# Substitutions in a nanobody against a DUF2283 protein

The target is a DUF2283 domain-containing protein from Cyanophyceae.

Target sequence: MSFQINYDQEVDAAYFRLENETVLDSEEIADGIIVDYNQHNKIVGVELLGVKTINLGNLAVLIPLLPESFKAQIKDFFSLEFKTIEKSTY

Starting nanobody, numbered sequentially along the chain: QVQLVETGGGLVQAGGSLRLSCAASGNTSRVLKTGWFRQAPGKQRELVAAITRLGITDYADSVKGRFTISRDNTKGSVYLQMNSLKPEDTAVYYCAASNGWVLLPSNAYWGRGTQVTVSS

The predicted pose of the binder on its target:
């Protein structure tokens, strides 16, 4: 089982998804944070719209609720791409 | 506030080809994914193909190898090349677009649709 991660710099949007899963429903759980579900109501994707302006509090509430594989990928993304975000949280 | 207009539908014999076009206007700068759904009489609307701004494509199993979706990065227009058409491809084809990475009926802007009829 593998992840795919995409970031579109022009619209500042990121997508974290499990390969070979079909999304049947999506829910925007906070402004710019969308969770995607498969037919079994399992989380199979996370969409971040407006990554550079994301509410860090909303993101911090979301991350513990995700499967461990998603947590690692999202944390790595923010560590590698946006060191300013790390600085802001402290 | 995105308007979508489909063109290119029509009547074609089995084995033939058609090319559908989708032009978007309005506030399109945030559109991440555009694609095509189809609906035959008495059936639910189903995804046919979709493409992101980055060129990532999805296809329904029933059209893989026969249909190709593409995007004009300059104009943002999206095209569906339909080859080796079968009578079961007969449907109204709708262009759909989303500001999210996933294109679902519940999160899409919709065009009015264009009829594709494939005769045997």
């Amino acid at each position: 089982m593998s992840f795919q991660i995409n970031y579109d710099q022009e619209v500042d949007a990121a997508y974290f998804r499990l390969e070979n899963e079909t999304v049947l429903d999506s829910e925007e759980i906070a402004d710019g944070i969308i969770v995607d579900y498969n037919q079994h109501n399992k989380i199979v994707g996370v969409e971040l719209l407006g990554v550079k302006t994301i509410n860090l509090g909303n993101l911090a509430v979301l991350i513990p609720l995700l499967p461990e594989s998603f947590k690692a990928q999202i944390k790595d993304f923010f560590s590698l791409e946006f060191k300013t975000i790390e600085k802001s949280t402290y | 506030q995105v308007q979508l207009v489909e063109t290119g539908g029509g009547l074609v014999q089995a084995g033939g080809s058609l090319r559908l076009s989708c032009a978007a206007s309005g506030n399109t700068s945030r559109v991440l994914k555009t694609g095509w759904f189809r609906q035959a009489p008495g059936k639910q609307r189903e995804l046919v193909a979709a493409i992101t701004r980055l060129g990532i494509t999805d296809y329904a199993d029933s059209v893989k190898g026969r249909f190709t979706i593409s995007r004009d990065n300059t104009k943002g227009s999206v095209y569906l090349q339909m080859n080796s058409l079968k009578p079961e491809d007969t449907a109204v084809y709708y262009c759909a677009a989303s500001n999210g990475w996933v294109l679902l009926p519940s999160n899409a802007y919709w065009g009015r649709g264009t009829q594709v009829t494939v005769s045997s």

Every structure and binding effect described here is a computational prediction, not a measurement.

## Arginine 30 to lysine, arginine 53 to histidine, asparagine 99 to tyrosine

With these substitutions, the binder is expected to bind more tightly than the starting design, and the mutant becomes the reference, the design to beat.

In CDR2, Arg53 forms salt bridges with the target's Asp8 and Glu10. The shorter His53 instead hydrogen-bonds to Asp8 and rests against both acids, keeping contact with Val11. Position 30 in CDR1 only grazes target Val11, before and after, as position 99 in CDR3 does Leu49. This comparison cannot apportion the credit.

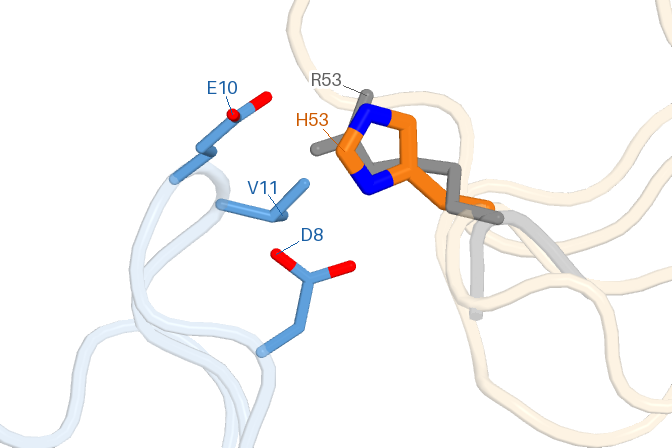
Arginine 53 to histidine beside Asp8, Glu10 and Val11, with the old side chain gray, the new one orange and target residues blue. Dashes in these pictures mark polar contacts in a single prediction; the description keeps to bonds found in a majority of the models.

## Leucine 32 to phenylalanine

With phenylalanine at this CDR1 position, the binder is predicted to bind much less avidly. Leu32 nestles against the target's Asp8, Val11 and Ala13. The ring loses Ala13, and the binder's His53 and Leu54 stop packing against Asp8, although its Ser106 gains a hydrogen bond to Asp25. The spot seems too tight for phenylalanine, and leucine stays.

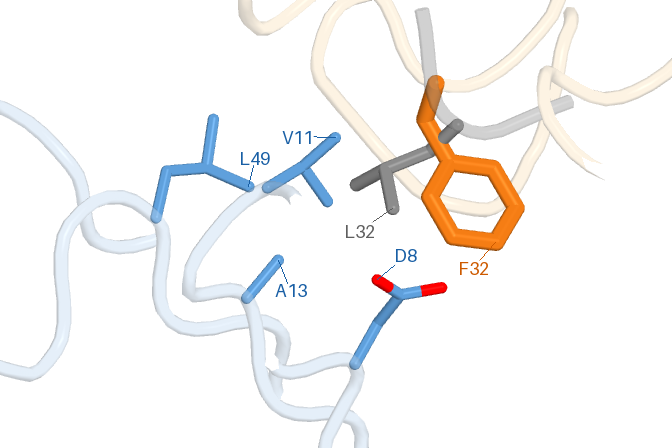
Leucine 32 to phenylalanine, with target Asp8, Val11, Ala13 and Leu49.

## Tyrosine 99 to valine

Judged against the reference, the valine mutant's predicted hold is far looser. Tyr99 merely brushes target Leu49, yet with valine the complex cannot be modelled reliably. So faint a contact does not explain this; perhaps tyrosine supports the shape of CDR3. It is retained.

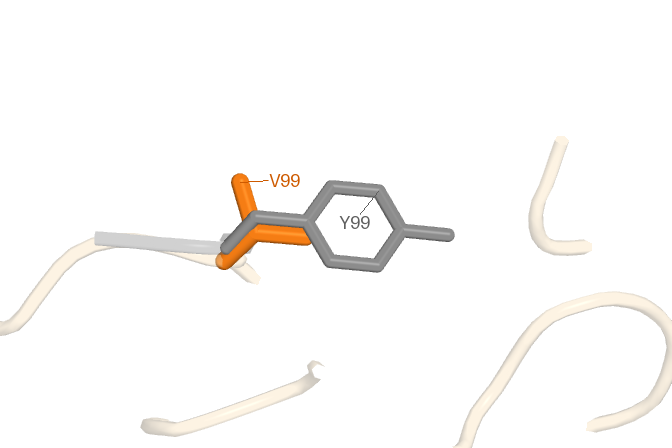
Tyrosine 99 to valine, with no target residue close enough to draw.

## Leucine 54 to glutamine

Glutamine at this CDR2 position improves predicted binding and joins the reference. Leu54 simply leans on the target's Asp8. Gln54 keeps that contact and adds a hydrogen bond to the backbone of Tyr7, which likely explains the gain: an amide can pair with exposed backbone, whereas leucine's side chain cannot. In this new reference, the binder's Lys30 also hydrogen-bonds to the backbone of target Val11.

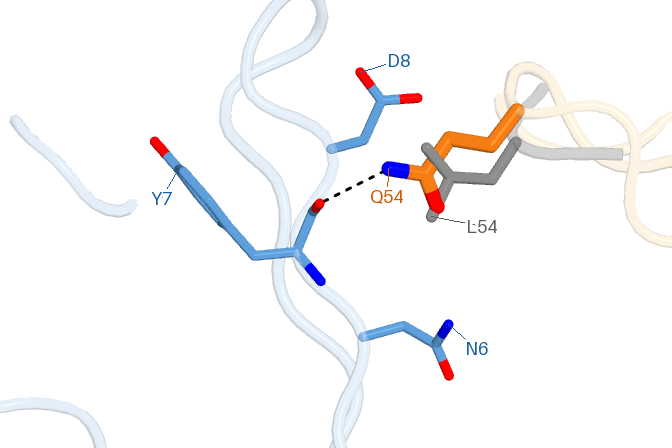
Leucine 54 to glutamine, with target Asn6, Tyr7 and Asp8.

## Lysine 30 to isoleucine

With isoleucine here, the binder is expected to bind less tightly. Lys30 both lies against target Val11 and hydrogen-bonds to its backbone, while Ile30 hardly reaches it. Length and a polar tip appear more useful than extra hydrophobicity, so lysine stays.

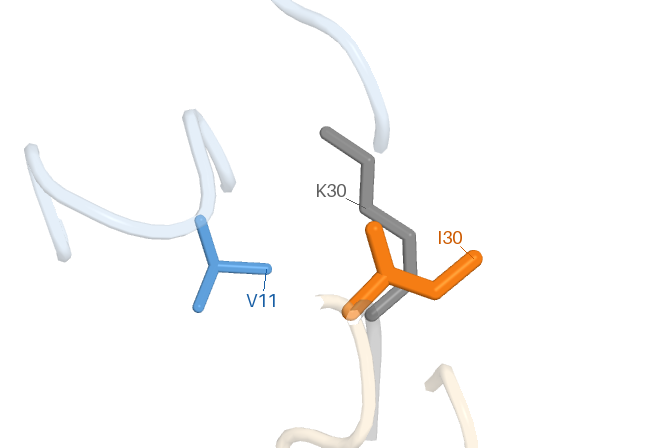
Lysine 30 to isoleucine, with target Val11.

## Glycine 100 to phenylalanine, leucine 104 to isoleucine, asparagine 107 to glycine

With these CDR3 substitutions, the binder is predicted to bind far less avidly, and none is kept.

Gly100 only skims the target's Glu47 and Leu49, whereas Phe100 settles against Ile34 and Leu49. But Ile104 trades leucine's packing on Asp25 for glancing contacts with Val23, Leu24 and Ser26, and Gly107 gives up a light touch on Ser26. The binder's Lys30 also loses its hydrogen bond. These losses may outweigh the ring's new packing, but no one substitution can be blamed.

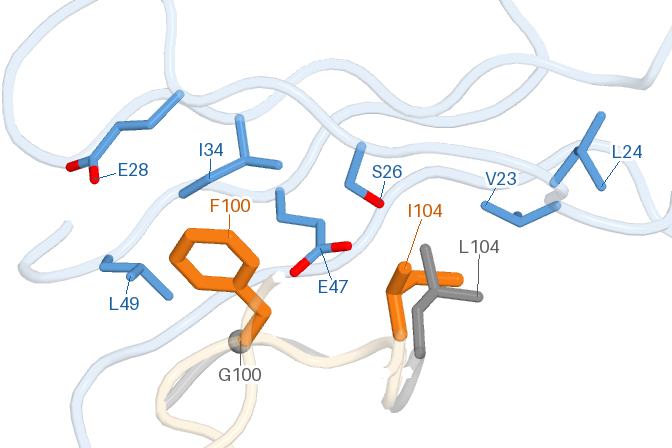
Leucine 104 to isoleucine and glycine 100 to phenylalanine, with target Val23, Leu24, Ser26, Ile34 and Leu49.

## Serine 29 to asparagine, histidine 53 to tyrosine, isoleucine 56 to leucine

This mutant's modelled grip is much looser than that of the reference, which stands. Tyr53 still meets the target's Glu10 and Val11 but loses histidine's hydrogen bond and packing with Asp8. Nearby in CDR2, Leu56 drops isoleucine's faint contact with Asn6, while position 29 in CDR1 grazes Val11 either way. Losing Asp8 is a plausible cause, though not an isolated one.

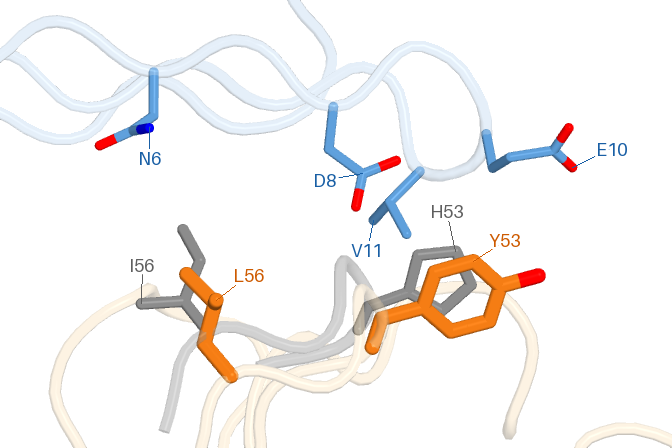
Histidine 53 to tyrosine and isoleucine 56 to leucine, with target Asn6, Asp8, Glu10 and Val11.

## Leucine 32 to phenylalanine, leucine 104 to phenylalanine, asparagine 107 to leucine

Predicted binding falls steeply with this combination, which is set aside. CDR3 actually gains contacts: Phe104 spreads from target Asp25 onto Leu24 and Ser26, Leu107 presses against Ser26 and Ile34, and the backbone of Val102 hydrogen-bonds to Glu47.

However, Phe32 loses the target's Val11 and Ala13, Lys30 loses its hydrogen bond, and Gln54 switches its bond from the Tyr7 backbone to Asp8. Phe32 is costly alone, so it probably contributes here too.

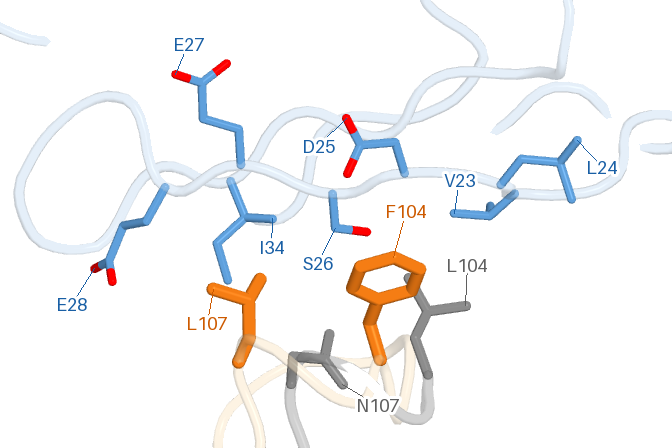
Leucine 104 to phenylalanine and asparagine 107 to leucine, with target Leu24, Asp25, Ser26 and Ile34.

## Tyrosine 99 to asparagine

With the original asparagine restored, the binder is expected to bind less tightly, so Tyr99 stays. Both residues only brush target Leu49, but the binder's Lys30 loses its bond to the Val11 backbone. This suggests that tyrosine helps indirectly, and that it contributed to the first mutant's gain.

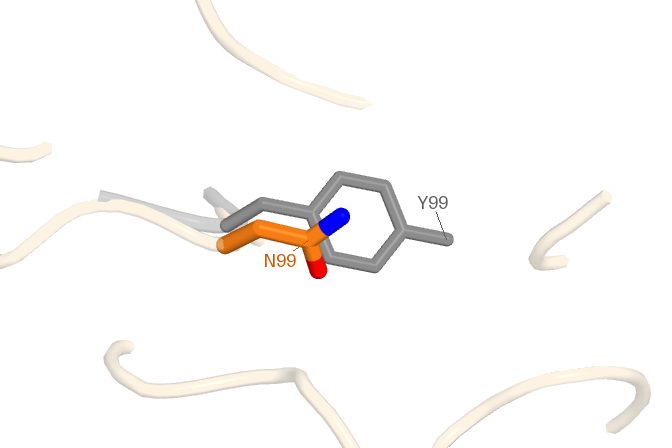
Tyrosine 99 to asparagine, with no target residue within drawing range.

## Asparagine 107 to serine

With serine here, the binder is predicted to bind about as before. Asn107's marginal contact with target Ser26 disappears, while the binder's Leu104 picks up Leu24 and Ser26. Little seems to depend on this asparagine, but with no clear gain it remains in the reference.

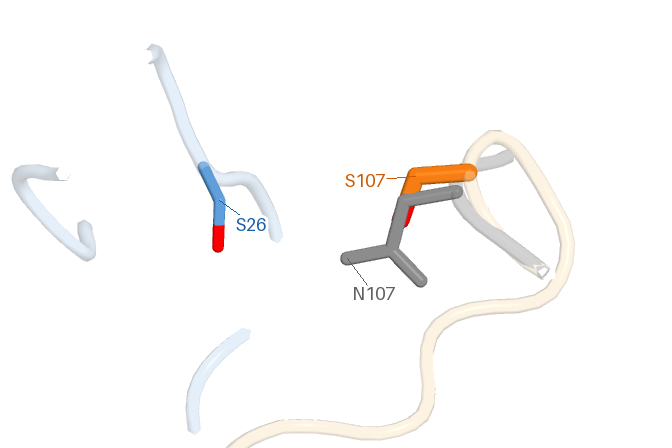
Asparagine 107 to serine, with target Ser26.

## Isoleucine 56 to proline, tyrosine 99 to histidine, leucine 104 to valine

Against the reference, this mutant's computed hold is far weaker, and it is dropped. Pro56 no longer grazes target Asn6, while His99 and Val104 keep their predecessors' contacts with Leu49 and Asp25. Elsewhere in the binder, Ser106 bonds to Asp25 and Asn107 meets Ser26, but Lys30 loses its hydrogen bond and His53 its packing against Asp8 and Val11. The binder may sit differently, though the cause cannot be singled out.

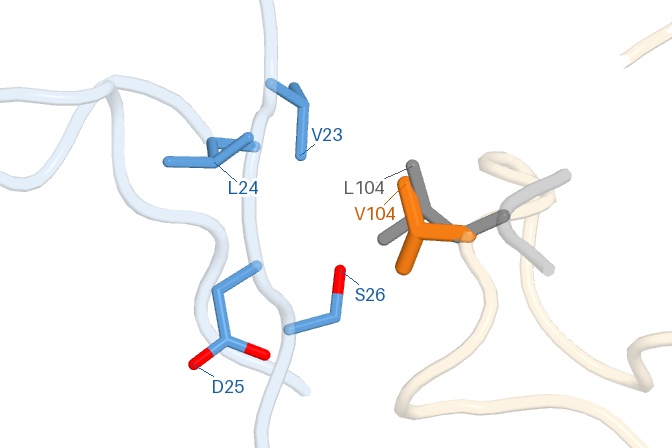
Leucine 104 to valine, with target Val23, Leu24, Asp25 and Ser26.

## Leucine 32 to isoleucine, tryptophan 101 to glycine, leucine 104 to serine

These substitutions sharply weaken predicted binding and are discarded. No trustworthy model of the complex emerges.

In the reference, CDR3's Trp101 lies across the target's Asn6, Asp8, Ala13, Ala14, Tyr15 and Glu47. It hydrogen-bonds to the Ala14 backbone and, through its own backbone, to Glu47. Small alanines leave room for a broad ring, which glycine cannot replace. That is the likeliest cause, although Leu32's contacts around Val11 and Leu104's with Asp25 are also at stake.

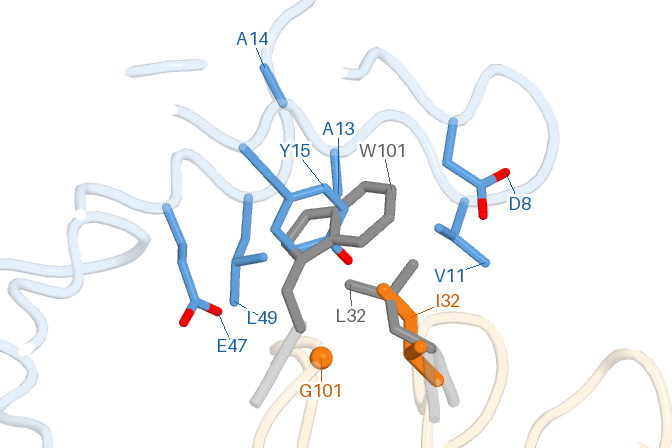
Tryptophan 101 to glycine and leucine 32 to isoleucine, with target Asp8, Val11, Ala13, Ala14, Tyr15 and Glu47.

## Valine 102 to tyrosine

With tyrosine at this CDR3 position, the binder is expected to bind much less tightly, so valine stays. Val102 sits against the target's Tyr15 and Val23. Tyr102 keeps both, reaches Asp36 and hydrogen-bonds to Tyr15, and the binder's Ser106 bonds to Asp25.

Yet Leu32 leaves target Ala13, His53 stops packing against Asp8, and Gln54 loses the Tyr7 backbone. The larger ring may lever CDR1 and CDR2 out of place.

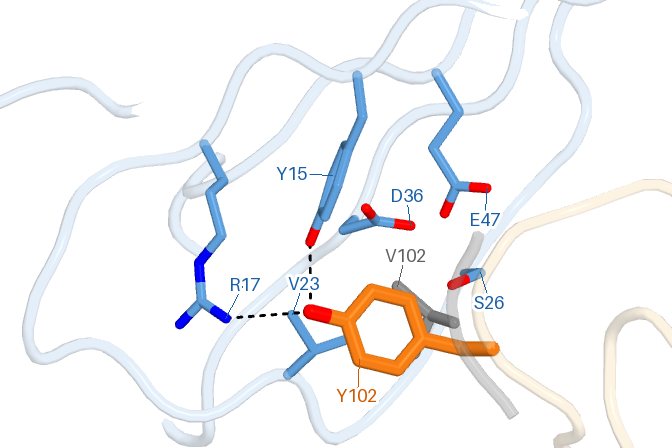
Valine 102 to tyrosine, with target Tyr15, Val23 and Asp36.

## Isoleucine 56 to arginine

With arginine here, the binder is predicted to bind less avidly. Ile56 only skirts target Asn6, whereas Arg56 brings its positive charge close to the target's Arg17. Repulsion is the probable cost, and isoleucine is kept.

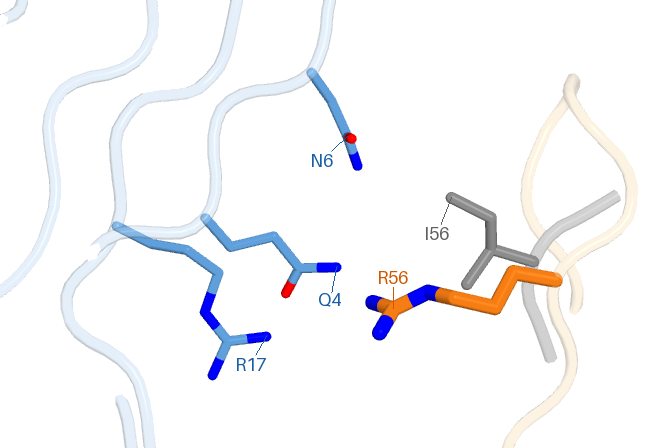
Isoleucine 56 to arginine, with target Gln4, Asn6 and Arg17.

## Leucine 32 to phenylalanine, tyrosine 99 to valine, glycine 100 to lysine

This mutant's predicted hold is far looser than the reference's, and it goes no further. The model cannot place it on the target with confidence, so there are no new contacts to read. Phe32 and Val99 are each very costly alone, leaving the effect of Lys100 unknown.

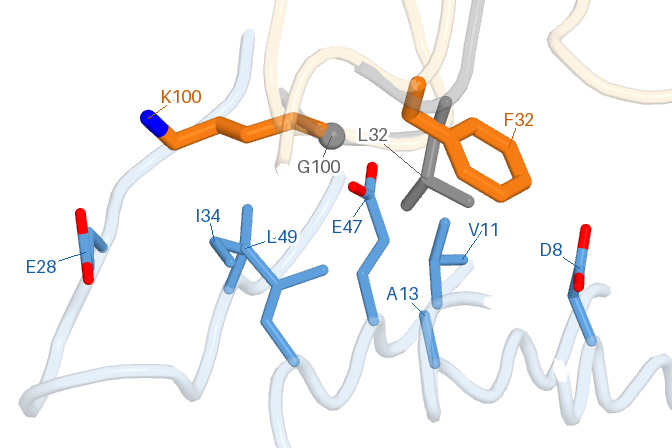
Leucine 32 to phenylalanine and glycine 100 to lysine, with target Asp8, Val11, Ala13, Glu47 and Leu49.

## Tyrosine 99 to glutamine

Glutamine lowers predicted binding, and tyrosine stays. As with asparagine, the faint contact with target Leu49 survives while the binder's Lys30 loses its hydrogen bond. Tyrosine thus beats both amides and valine, for reasons its direct contacts do not reveal.

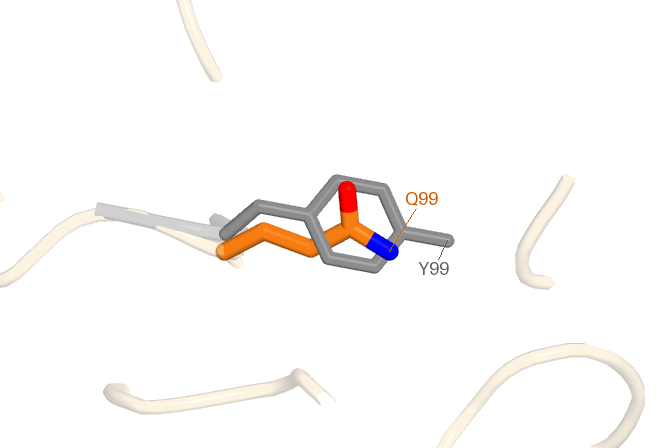
Tyrosine 99 to glutamine, with no target residue near enough to show.

## Glycine 100 to tryptophan

With tryptophan here, the binder is expected to bind more tightly, and the mutant becomes the reference. Where Gly100 only skims the target's Glu47 and Leu49, Trp100 lies against Ser26, Glu28 and Ile34. The backbone of the binder's Val102 also gains a hydrogen bond to Glu47.

The ring probably covers surface that glycine leaves bare. Phe100 also reaches Ile34, so that earlier mutant's decline may stem from its other substitutions.

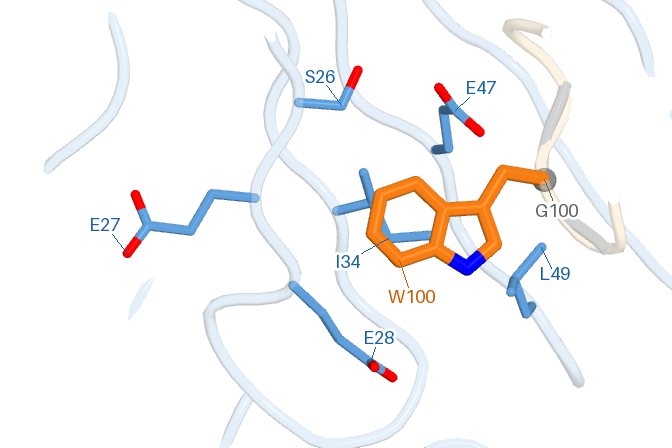
Glycine 100 to tryptophan, with target Ser26, Glu28, Ile34, Glu47 and Leu49.

## What this target wants from a binder

The best design carries Lys30, His53, Gln54, Tyr99 and Trp100. Its interface is confidently modelled, and it is predicted to bind far better than the starting nanobody.

Final sequence: QVQLVETGGGLVQAGGSLRLSCAASGNTSKVLKTGWFRQAPGKQRELVAAITHQGITDYADSVKGRFTISRDNTKGSVYLQMNSLKPEDTAVYYCAASYWWVLLPSNAYWGRGTQVTVSS

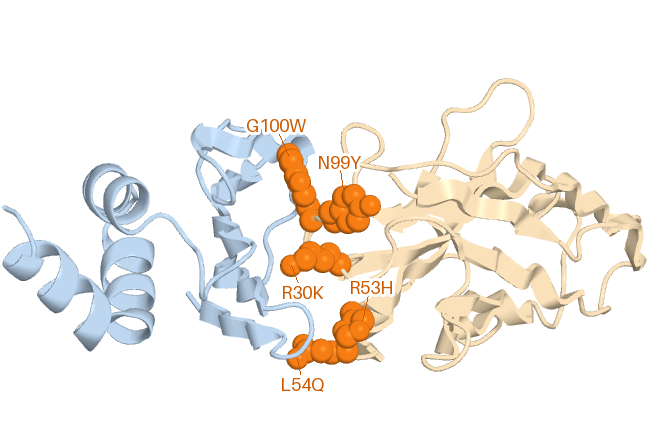
The final complex, with the target pale blue, the binder pale orange and side chains that differ from the start as orange spheres.

The predictions favor a CDR3 built around Trp101, spread over the target's Ala13 to Tyr15, with Trp100 covering Ser26, Glu28 and Ile34. Compact Val102 suits target Tyr15 and Val23, and Leu104 rests on Asp25. Tyrosine is preferred at 99 despite its minimal contact.

Around the target's Tyr7 to Ala13, they favor leucine at binder position 32 and hydrogen-bonding side chains nearby: His53 for Asp8, Gln54 for the Tyr7 backbone and Lys30 near Val11.

They disfavor aromatic rings at 32 and 102, isoleucine at 30, valine or amides at 99, and a positive charge at 56. Added CDR3 contacts do not appear to pay when CDR1 and CDR2 lose their footing.